Nanobody variants against HNS binding protein

Target, HNS binding protein: MAKTLKCDVNFGLTIVVNSESEKGLEAARDLARVALKHNPDEAKGEQKFLLEAFASERTTEQLLELIIRKGVRELVREELERELNNDETSTTVGNIKVTFEAREESVPADPDAYLQREV

Starting nanobody, numbered sequentially along the chain: QVQLQESGGGLVQAGGSLRLSCTTSGITFGFRRDSWFRQAPGEEREFVGEISGFSGNPRYADSVKGRFTISRDNAKNTFYLQMNSLKTEDTAVYYCARSKVRGRSDPPEDFDPWGQGTQVTVSS

Backbone model:
């Protein structure tokens, strides 16, 4: 009878996105807003999800977290299933959790922002 | 559906250079990989190289390594194939394609969609 082994795998990642990549991301967000305005029903599936996420009101960091979480979960599952399945070995990858550390909260530039809701 | 469009093909003398572009209608920044393939008459499509949409890390087939360079401009949803030191055996229709998978892949069946192709002809 075959052996069944269960394990939990945990590791951390430090991902640095430089300012040039950040500029490219923000420009791609502008293109996504244009695409959805002019052709809102052309994209389907994953591309529609990505266009909507890029066009959303997420901060740059929130968008990066979304892209990284989706991408890392999918990449890790695909590669593990590819590498660890064959005629002799059967592997099932469970839920892959990706969590981000809390960021230091930014201080608003205008401490009187509540007064600006007046017309 | 994401659409891919190649441009920049043409006739060039051996030893020369040519730059191909692939413009996409969708987002290139992400964990999908975008690739160049080529097909000579009577042959199957051959993997040329790829680039990660997230990191920009390229990978090349051995036959073109050192002569071809893949780059991207995510602000334009475009990636490029710079071909240097061209040889007559580089003559082919060049296609760009987006991977259906997140990891490395060479087989053409792991790619969808494809562009329509652009002819590159290298004369002696």
């Amino acid at each position: 009878m075959a052996k069944t082994l269960k394990c939990d795998v945990n590791f951390g990642l430090t991902i640095v996105v430089n300012s040039e990549s950040e500029k490219g991301l923000e420009a791609a967000r502008d293109l996504a807003r244009v695409a959805l305005k002019h052709n809102p029903d052309e994209a389907k599936g994953e591309q529609k999800f990505l266009l909507e996420a890029f066009a959303s009101e997420r901060t740059t960091e929130q968008l990066l977290e979304l892209i990284i979480r989706k991408g890392v979960r999918e990449l890790v599952r695909e590669e593990l299933e590819r590498e660890l399945n064959n005629d002799e070995t059967s592997t099932t990858v469970g839920n892959i959790k990706v969590t981000f550390e809390a960021r230091e909260e930014s201080v608003p530039a205008d401490p009187d922002a509540y007064l600006q809701r007046e017309v | 559906q994401v659409q891919l469009q190649e441009s920049g093909g043409g006739l060039v003398q051996a030893g020369g250079s040519l730059r191909l572009s692939c413009t996409t209608s969708g987002i290139t920044f992400g964990f999908r990989r975008d690739s160049w393939f080529r097909q000579a008459p009577g042959e199957e499509r051959e993997f040329v190289g790829e680039i990660s949409g997230f990191s920009g890390n390229p990978r090349y087939a051995d036959s073109v390594k050192g002569r071809f360079t893949i780059s991207r401009d995510n602000a334009k949803n475009t990636f490029y194939l710079q071909m240097n030191s061209l040889k007559t055996e580089d003559t082919a229709v060049y296609y760009c394609a987006r991977s259906k998978v997140r990891g490395r892949s060479d087989p053409p069946e792991d790619f969808d969609p494809w562009g329509q192709g652009t002819q590159v002809t290298v004369s002696s």

All structures and binding effects here are model predictions, and experiments might show something different.

The first candidate changed the binder's Phe31 to Tyr, Phe54 to Pro and Gly103 to Tyr, and predicted affinity fell far below that of the start. The two phenylalanines had covered a nonpolar target patch formed by Ile15, Ile67, Ile68, Gly71 and Val72, while the Gly103 backbone had hydrogen-bonded to target Glu78. A hydroxyl and a proline may have suited that patch poorly, but the candidate could not be placed reliably on the target.

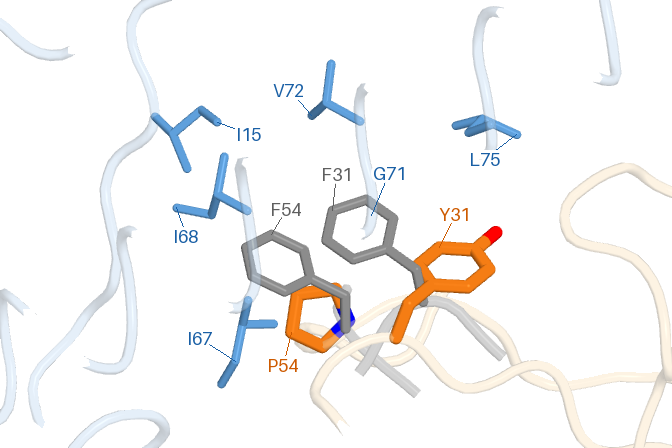
Phe54 to Pro and Phe31 to Tyr laid onto the earlier pose, with old side chains gray, new ones orange, and target residues including Ile15, Ile68 and Val72 blue. Only one of the repeated predictions is pictured each time, with dashes for its possible hydrogen bonds; the description keeps to bonds found in a majority of the models.

With Ile27 to Phe and Phe29 to Ile in CDR1, the modelled interface deteriorated sharply. Ile27 had rested against target Leu51 and Phe54, and Phe29 against target Leu25, Phe54 and Leu64. No dependable binding arrangement emerged. Since both positions stayed hydrophobic, side-chain shape probably mattered at one or both.

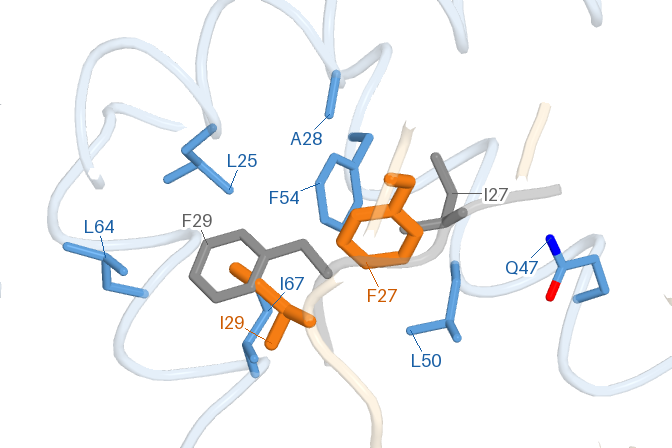
Ile27 to Phe and Phe29 to Ile near target Leu25, Leu50, Phe54 and Leu64.

Arg102 to Ser in CDR3 increased predicted affinity, giving a new best design so far. The arginine had formed salt bridges with target Glu46 and Glu74 but sat near the like charge of target Lys70. Serine hydrogen-bonded to Glu74 and kept the backbone bond to target Glu78. Binder Arg32 gained a salt bridge with Glu74, though it now approached Lys70 itself. This site may have accommodated one arginine more comfortably than two.

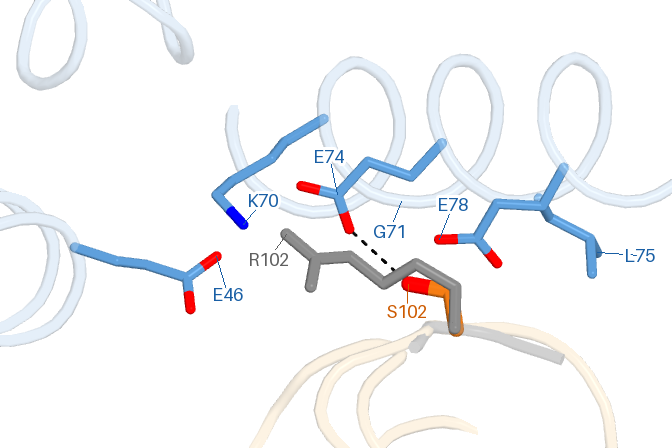
Arg102 to Ser with target Glu46, Lys70, Glu74 and Glu78.

Combining Ile27 to Lys with Ser102 to Ala caused a large decrease in predicted affinity. Ile27 had nestled among target Leu50, Leu51 and Phe54, where burying a charge would likely be costly, and alanine lacked the hydroxyl for bonding to target Glu74. The candidate's position was uncertain, and either replacement could have been responsible.

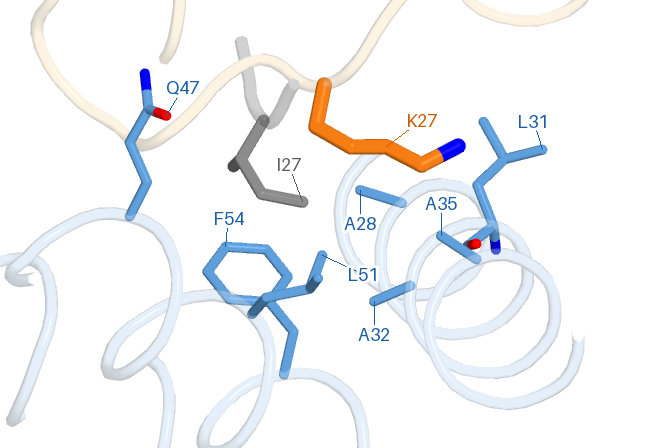
Ile27 to Lys with target Leu31, Gln47, Leu51 and Phe54.

Arg104 to Leu left predicted affinity essentially unchanged and was not retained. Arginine had only grazed target Glu79 and Arg82, while leucine bonded to Arg82 through its backbone. That bond needs no particular side chain, consistent with a tolerant position at the edge of the interface.

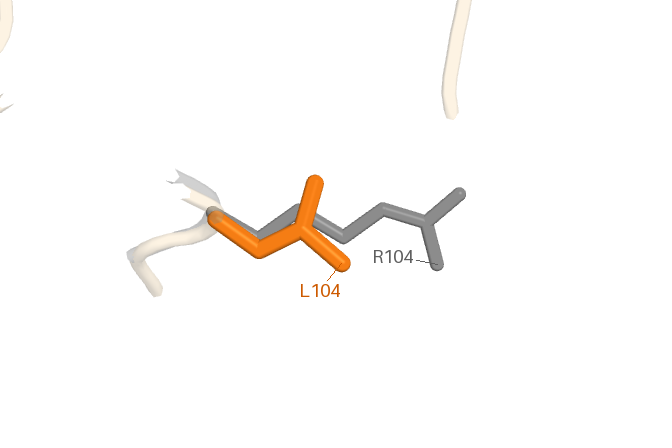
Arg104 to Leu, with no target residue near enough to be drawn.

The next candidate paired Arg98 to Glu with Val101 to Ile, and the modelled interface deteriorated greatly. In CDR3, Arg98 had made only light contact with target Gln47, and Val101 had leaned on target Glu78. The new contacts could not be established. Reversing a charge near an acidic surface was one possible cause, and the extra bulk of isoleucine another.

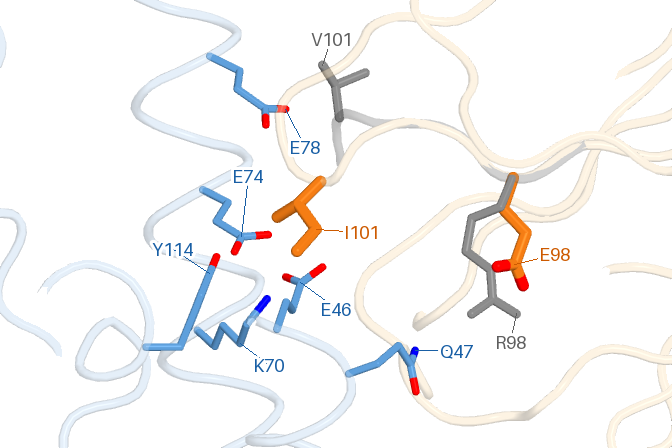
Val101 to Ile and Arg98 to Glu laid onto the earlier pose, with target Glu46, Gln47, Glu74 and Glu78.

Phe29 to Asn, Gly30 to His and Val101 to Leu together lowered predicted affinity steeply. Phe29 had spanned target Leu25, Phe54, Leu64 and Ile67, Gly30 had brushed Ile67, and Val101 had met target Glu78. A small polar asparagine would plausibly cover that hydrophobic surface poorly, but no trustworthy complex resulted and the effects could not be separated.

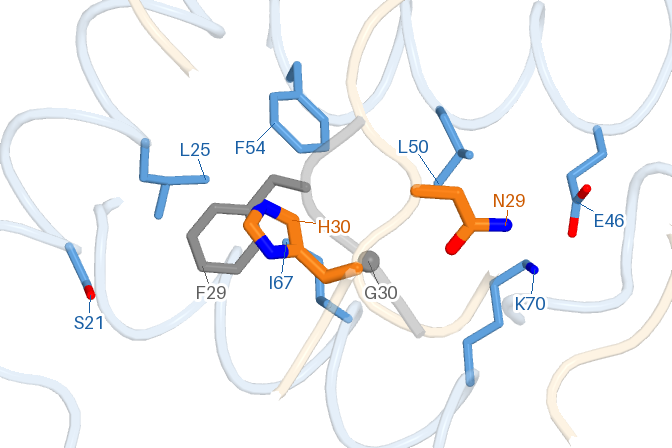
Phe29 to Asn and Gly30 to His laid onto the earlier pose, with target Leu25, Leu50, Phe54 and Ile67.

After Gly26 to Leu, Gly103 to Ser and Arg104 to Tyr, the modelled interface improved, and all three joined Ser102 in the best design so far. Leu26 packed against target Gln47, which glycine had scarcely reached. Binder Ser25 gained a backbone bond to that glutamine as Val2 lost contact with it, and binder Gln1 reached target Glu42. Ser103 kept the backbone bond to target Glu78, adding a side-chain hydrogen bond to it and contact with Glu79. Tyr104 remained peripheral, so Leu26 and Ser103 seemed the likelier contributors, although neither was tested alone.

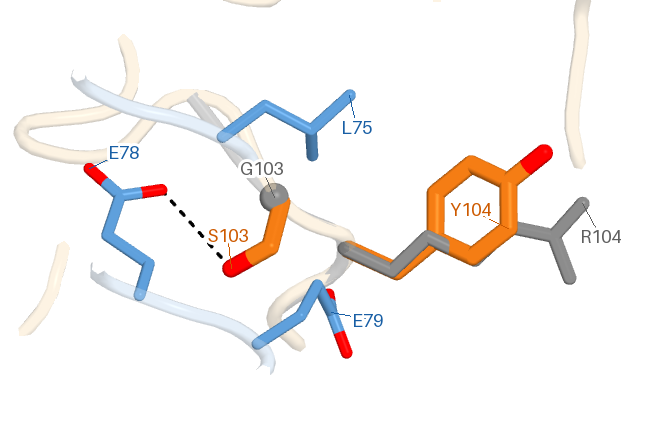
Gly103 to Ser and Arg104 to Tyr with target Leu75, Glu78 and Glu79.

Ser103 to Tyr decreased predicted affinity. The ring lay against target Glu78, Glu79 and Arg82, but serine's hydrogen bonds to Glu78 disappeared, and binder Phe29 and Val101 lost packing. A larger side chain apparently could not make up for a close polar fit against this helix.

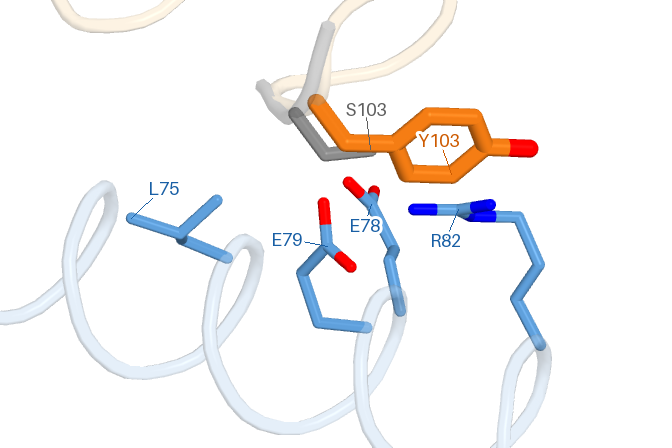
Ser103 to Tyr with target Leu75, Glu78, Glu79 and Arg82.

When Phe31 to Tyr accompanied Ser103 to Lys, the modelled interface deteriorated severely. Tyr31 still met target Ile68 and Gly71 but lost Val72, perhaps because its hydroxyl was ill suited to the nonpolar patch. Lys103 gave up the side-chain bond to target Glu78 and brought a positive charge near target Arg82. Either change, or both, could have hurt.

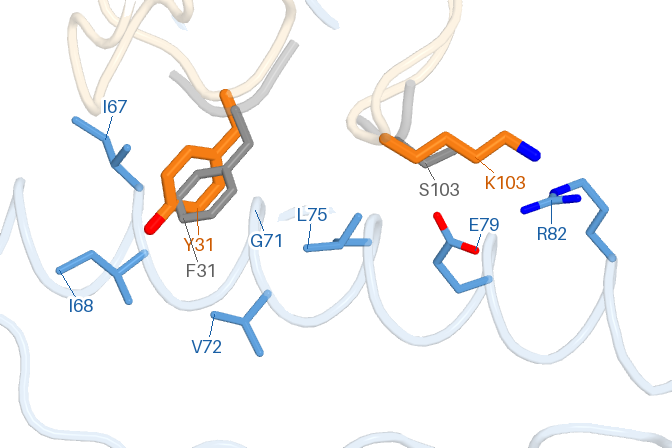
Ser103 to Lys and Phe31 to Tyr with target Ile68, Val72, Glu79 and Arg82.

Gly30 to Ile with Phe31 to Trp produced a large drop in predicted affinity. Both residues extended their contacts: Ile30 packed against target Val17 and Ile67, and Trp31 added target Ile15. However, binder Phe29 left target Leu25, Phe54 and Leu64 for Leu50, suggesting that the added bulk had pushed a neighbouring anchor out of place.

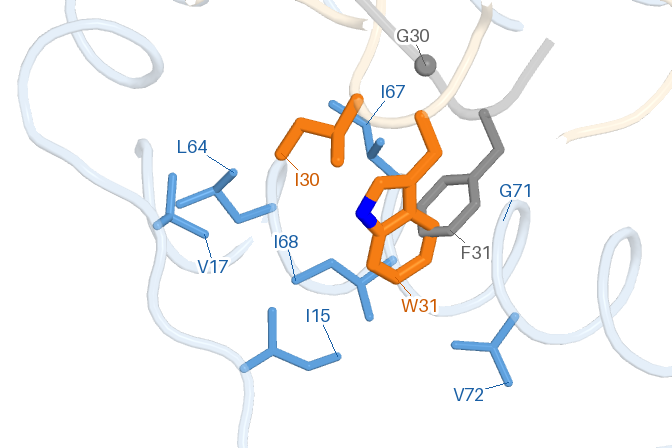
Phe31 to Trp and Gly30 to Ile with target Ile15, Val17, Ile67 and Ile68.

With Ser102 to Tyr, the modelled interface deteriorated. Tyrosine hydrogen-bonded to target Glu46 instead of Glu74, and binder Arg32 lost its salt bridge with Glu74. That bridge had also been absent with Arg102, so large side chains here may have kept Arg32 from reaching the glutamate.

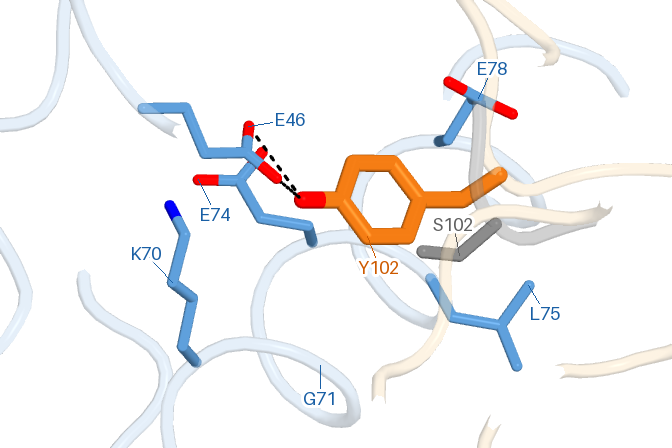
Ser102 to Tyr with target Glu46, Lys70, Glu74 and Leu75.

A candidate carrying Gly30 to Ser and Tyr104 to Arg showed increased predicted affinity and became the best design so far. Ser30 lightly touched target Leu50 as well as Ile67, and the restored Arg104 made a backbone bond to target Arg82, where tyrosine had only skimmed Glu79. Binder framework residue Ala75 reached target Gly24, but Ser25 lost its bond to target Gln47 and Phe29 lost target Leu64 and Ile67. These mixed changes did not clearly explain the gain.

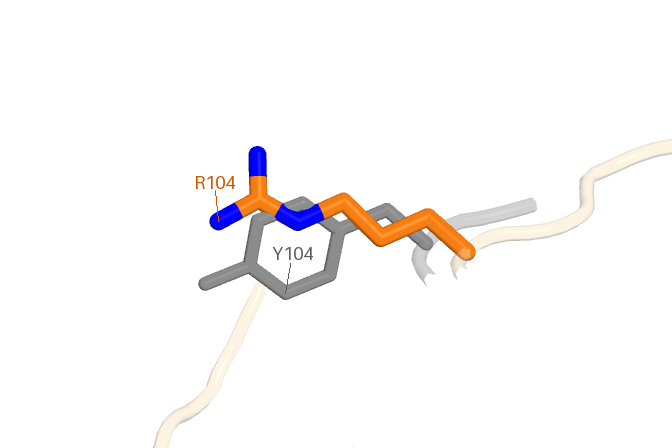
Tyr104 to Arg, with no target residue near enough to be drawn.

Leu26 to Gly and Arg32 to Tyr together decreased predicted affinity greatly. They removed the side chain that had rested on target Gln47 and the positive charge that had paired with target Glu46 and Glu74. Losing those salt bridges was a plausible cause, though it was not isolated and the candidate had no reliable placement.

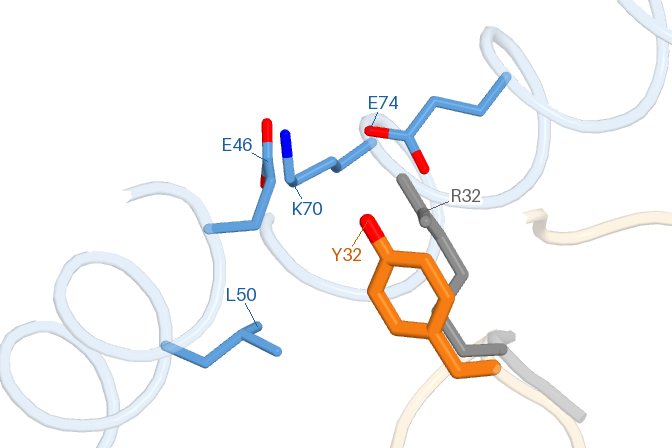
Arg32 to Tyr with target Glu46, Leu50, Lys70 and Glu74.

Following Val101 to Thr, Asp106 to Glu and Pro107 to Tyr, the modelled interface deteriorated. Threonine met target Glu78 as valine had, and binder positions 106 and 107 made no lasting target contact before or after. Binder Ser103 traded packing against target Glu79 for a hydrogen bond. The contacts offered no clear reason for the decline.

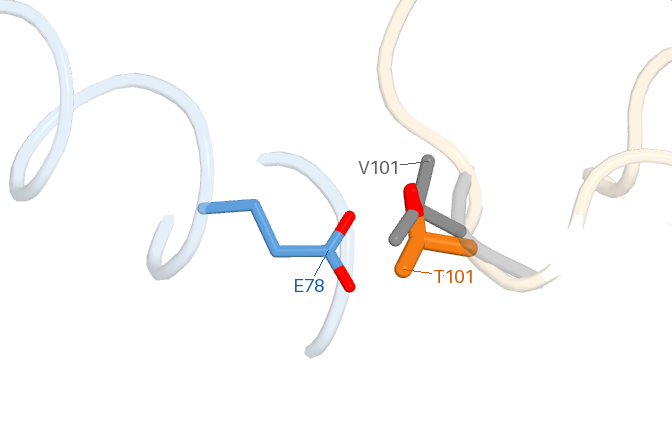
Val101 to Thr beside target Glu78.

The best design overall carried Gly26 to Leu, Gly30 to Ser, Arg102 to Ser and Gly103 to Ser. Its interface was modelled with confidence, and its predicted affinity was far above that of the start.

Final nanobody: QVQLQESGGGLVQAGGSLRLSCTTSLITFSFRRDSWFRQAPGEEREFVGEISGFSGNPRYADSVKGRFTISRDNAKNTFYLQMNSLKTEDTAVYYCARSKVSSRSDPPEDFDPWGQGTQVTVSS

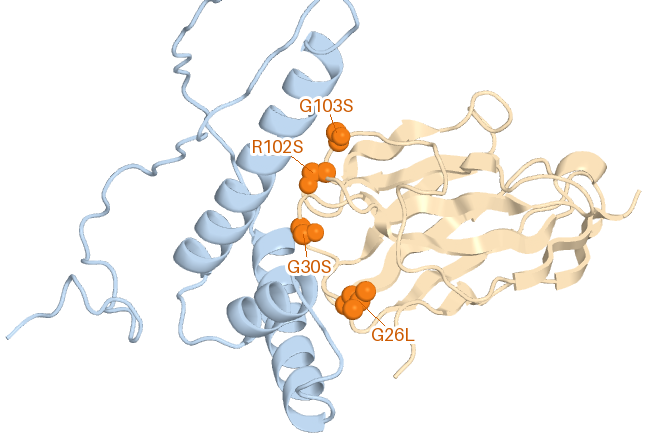
The whole final complex, with the target pale blue, the binder pale orange and side chains that differ from the start as orange spheres.

Against this target, the predictions favored a hydrophobic binder face of particular shape: Ile27 against target Leu50, Leu51 and Phe54, Phe29 against target Leu25 and Phe54, and the binder's Phe31 and Phe54 around target Ile67 and Ile68. Beside it, they favored a positive Arg32 pairing with target Glu46 and Glu74, and designs with Leu26 on target Gln47. In CDR3, they preferred small hydrogen-bonding serines at 102 and 103, next to Val101, along the target helix bearing Glu74 and Glu78, while position 104 was more tolerant. Single replacements argued for avoiding bulky side chains at 102 and 103. Combined replacements argued, less directly, against polar groups or altered shapes at binder positions 27, 29 and 31, bulk at 30, and loss of the charge at 32.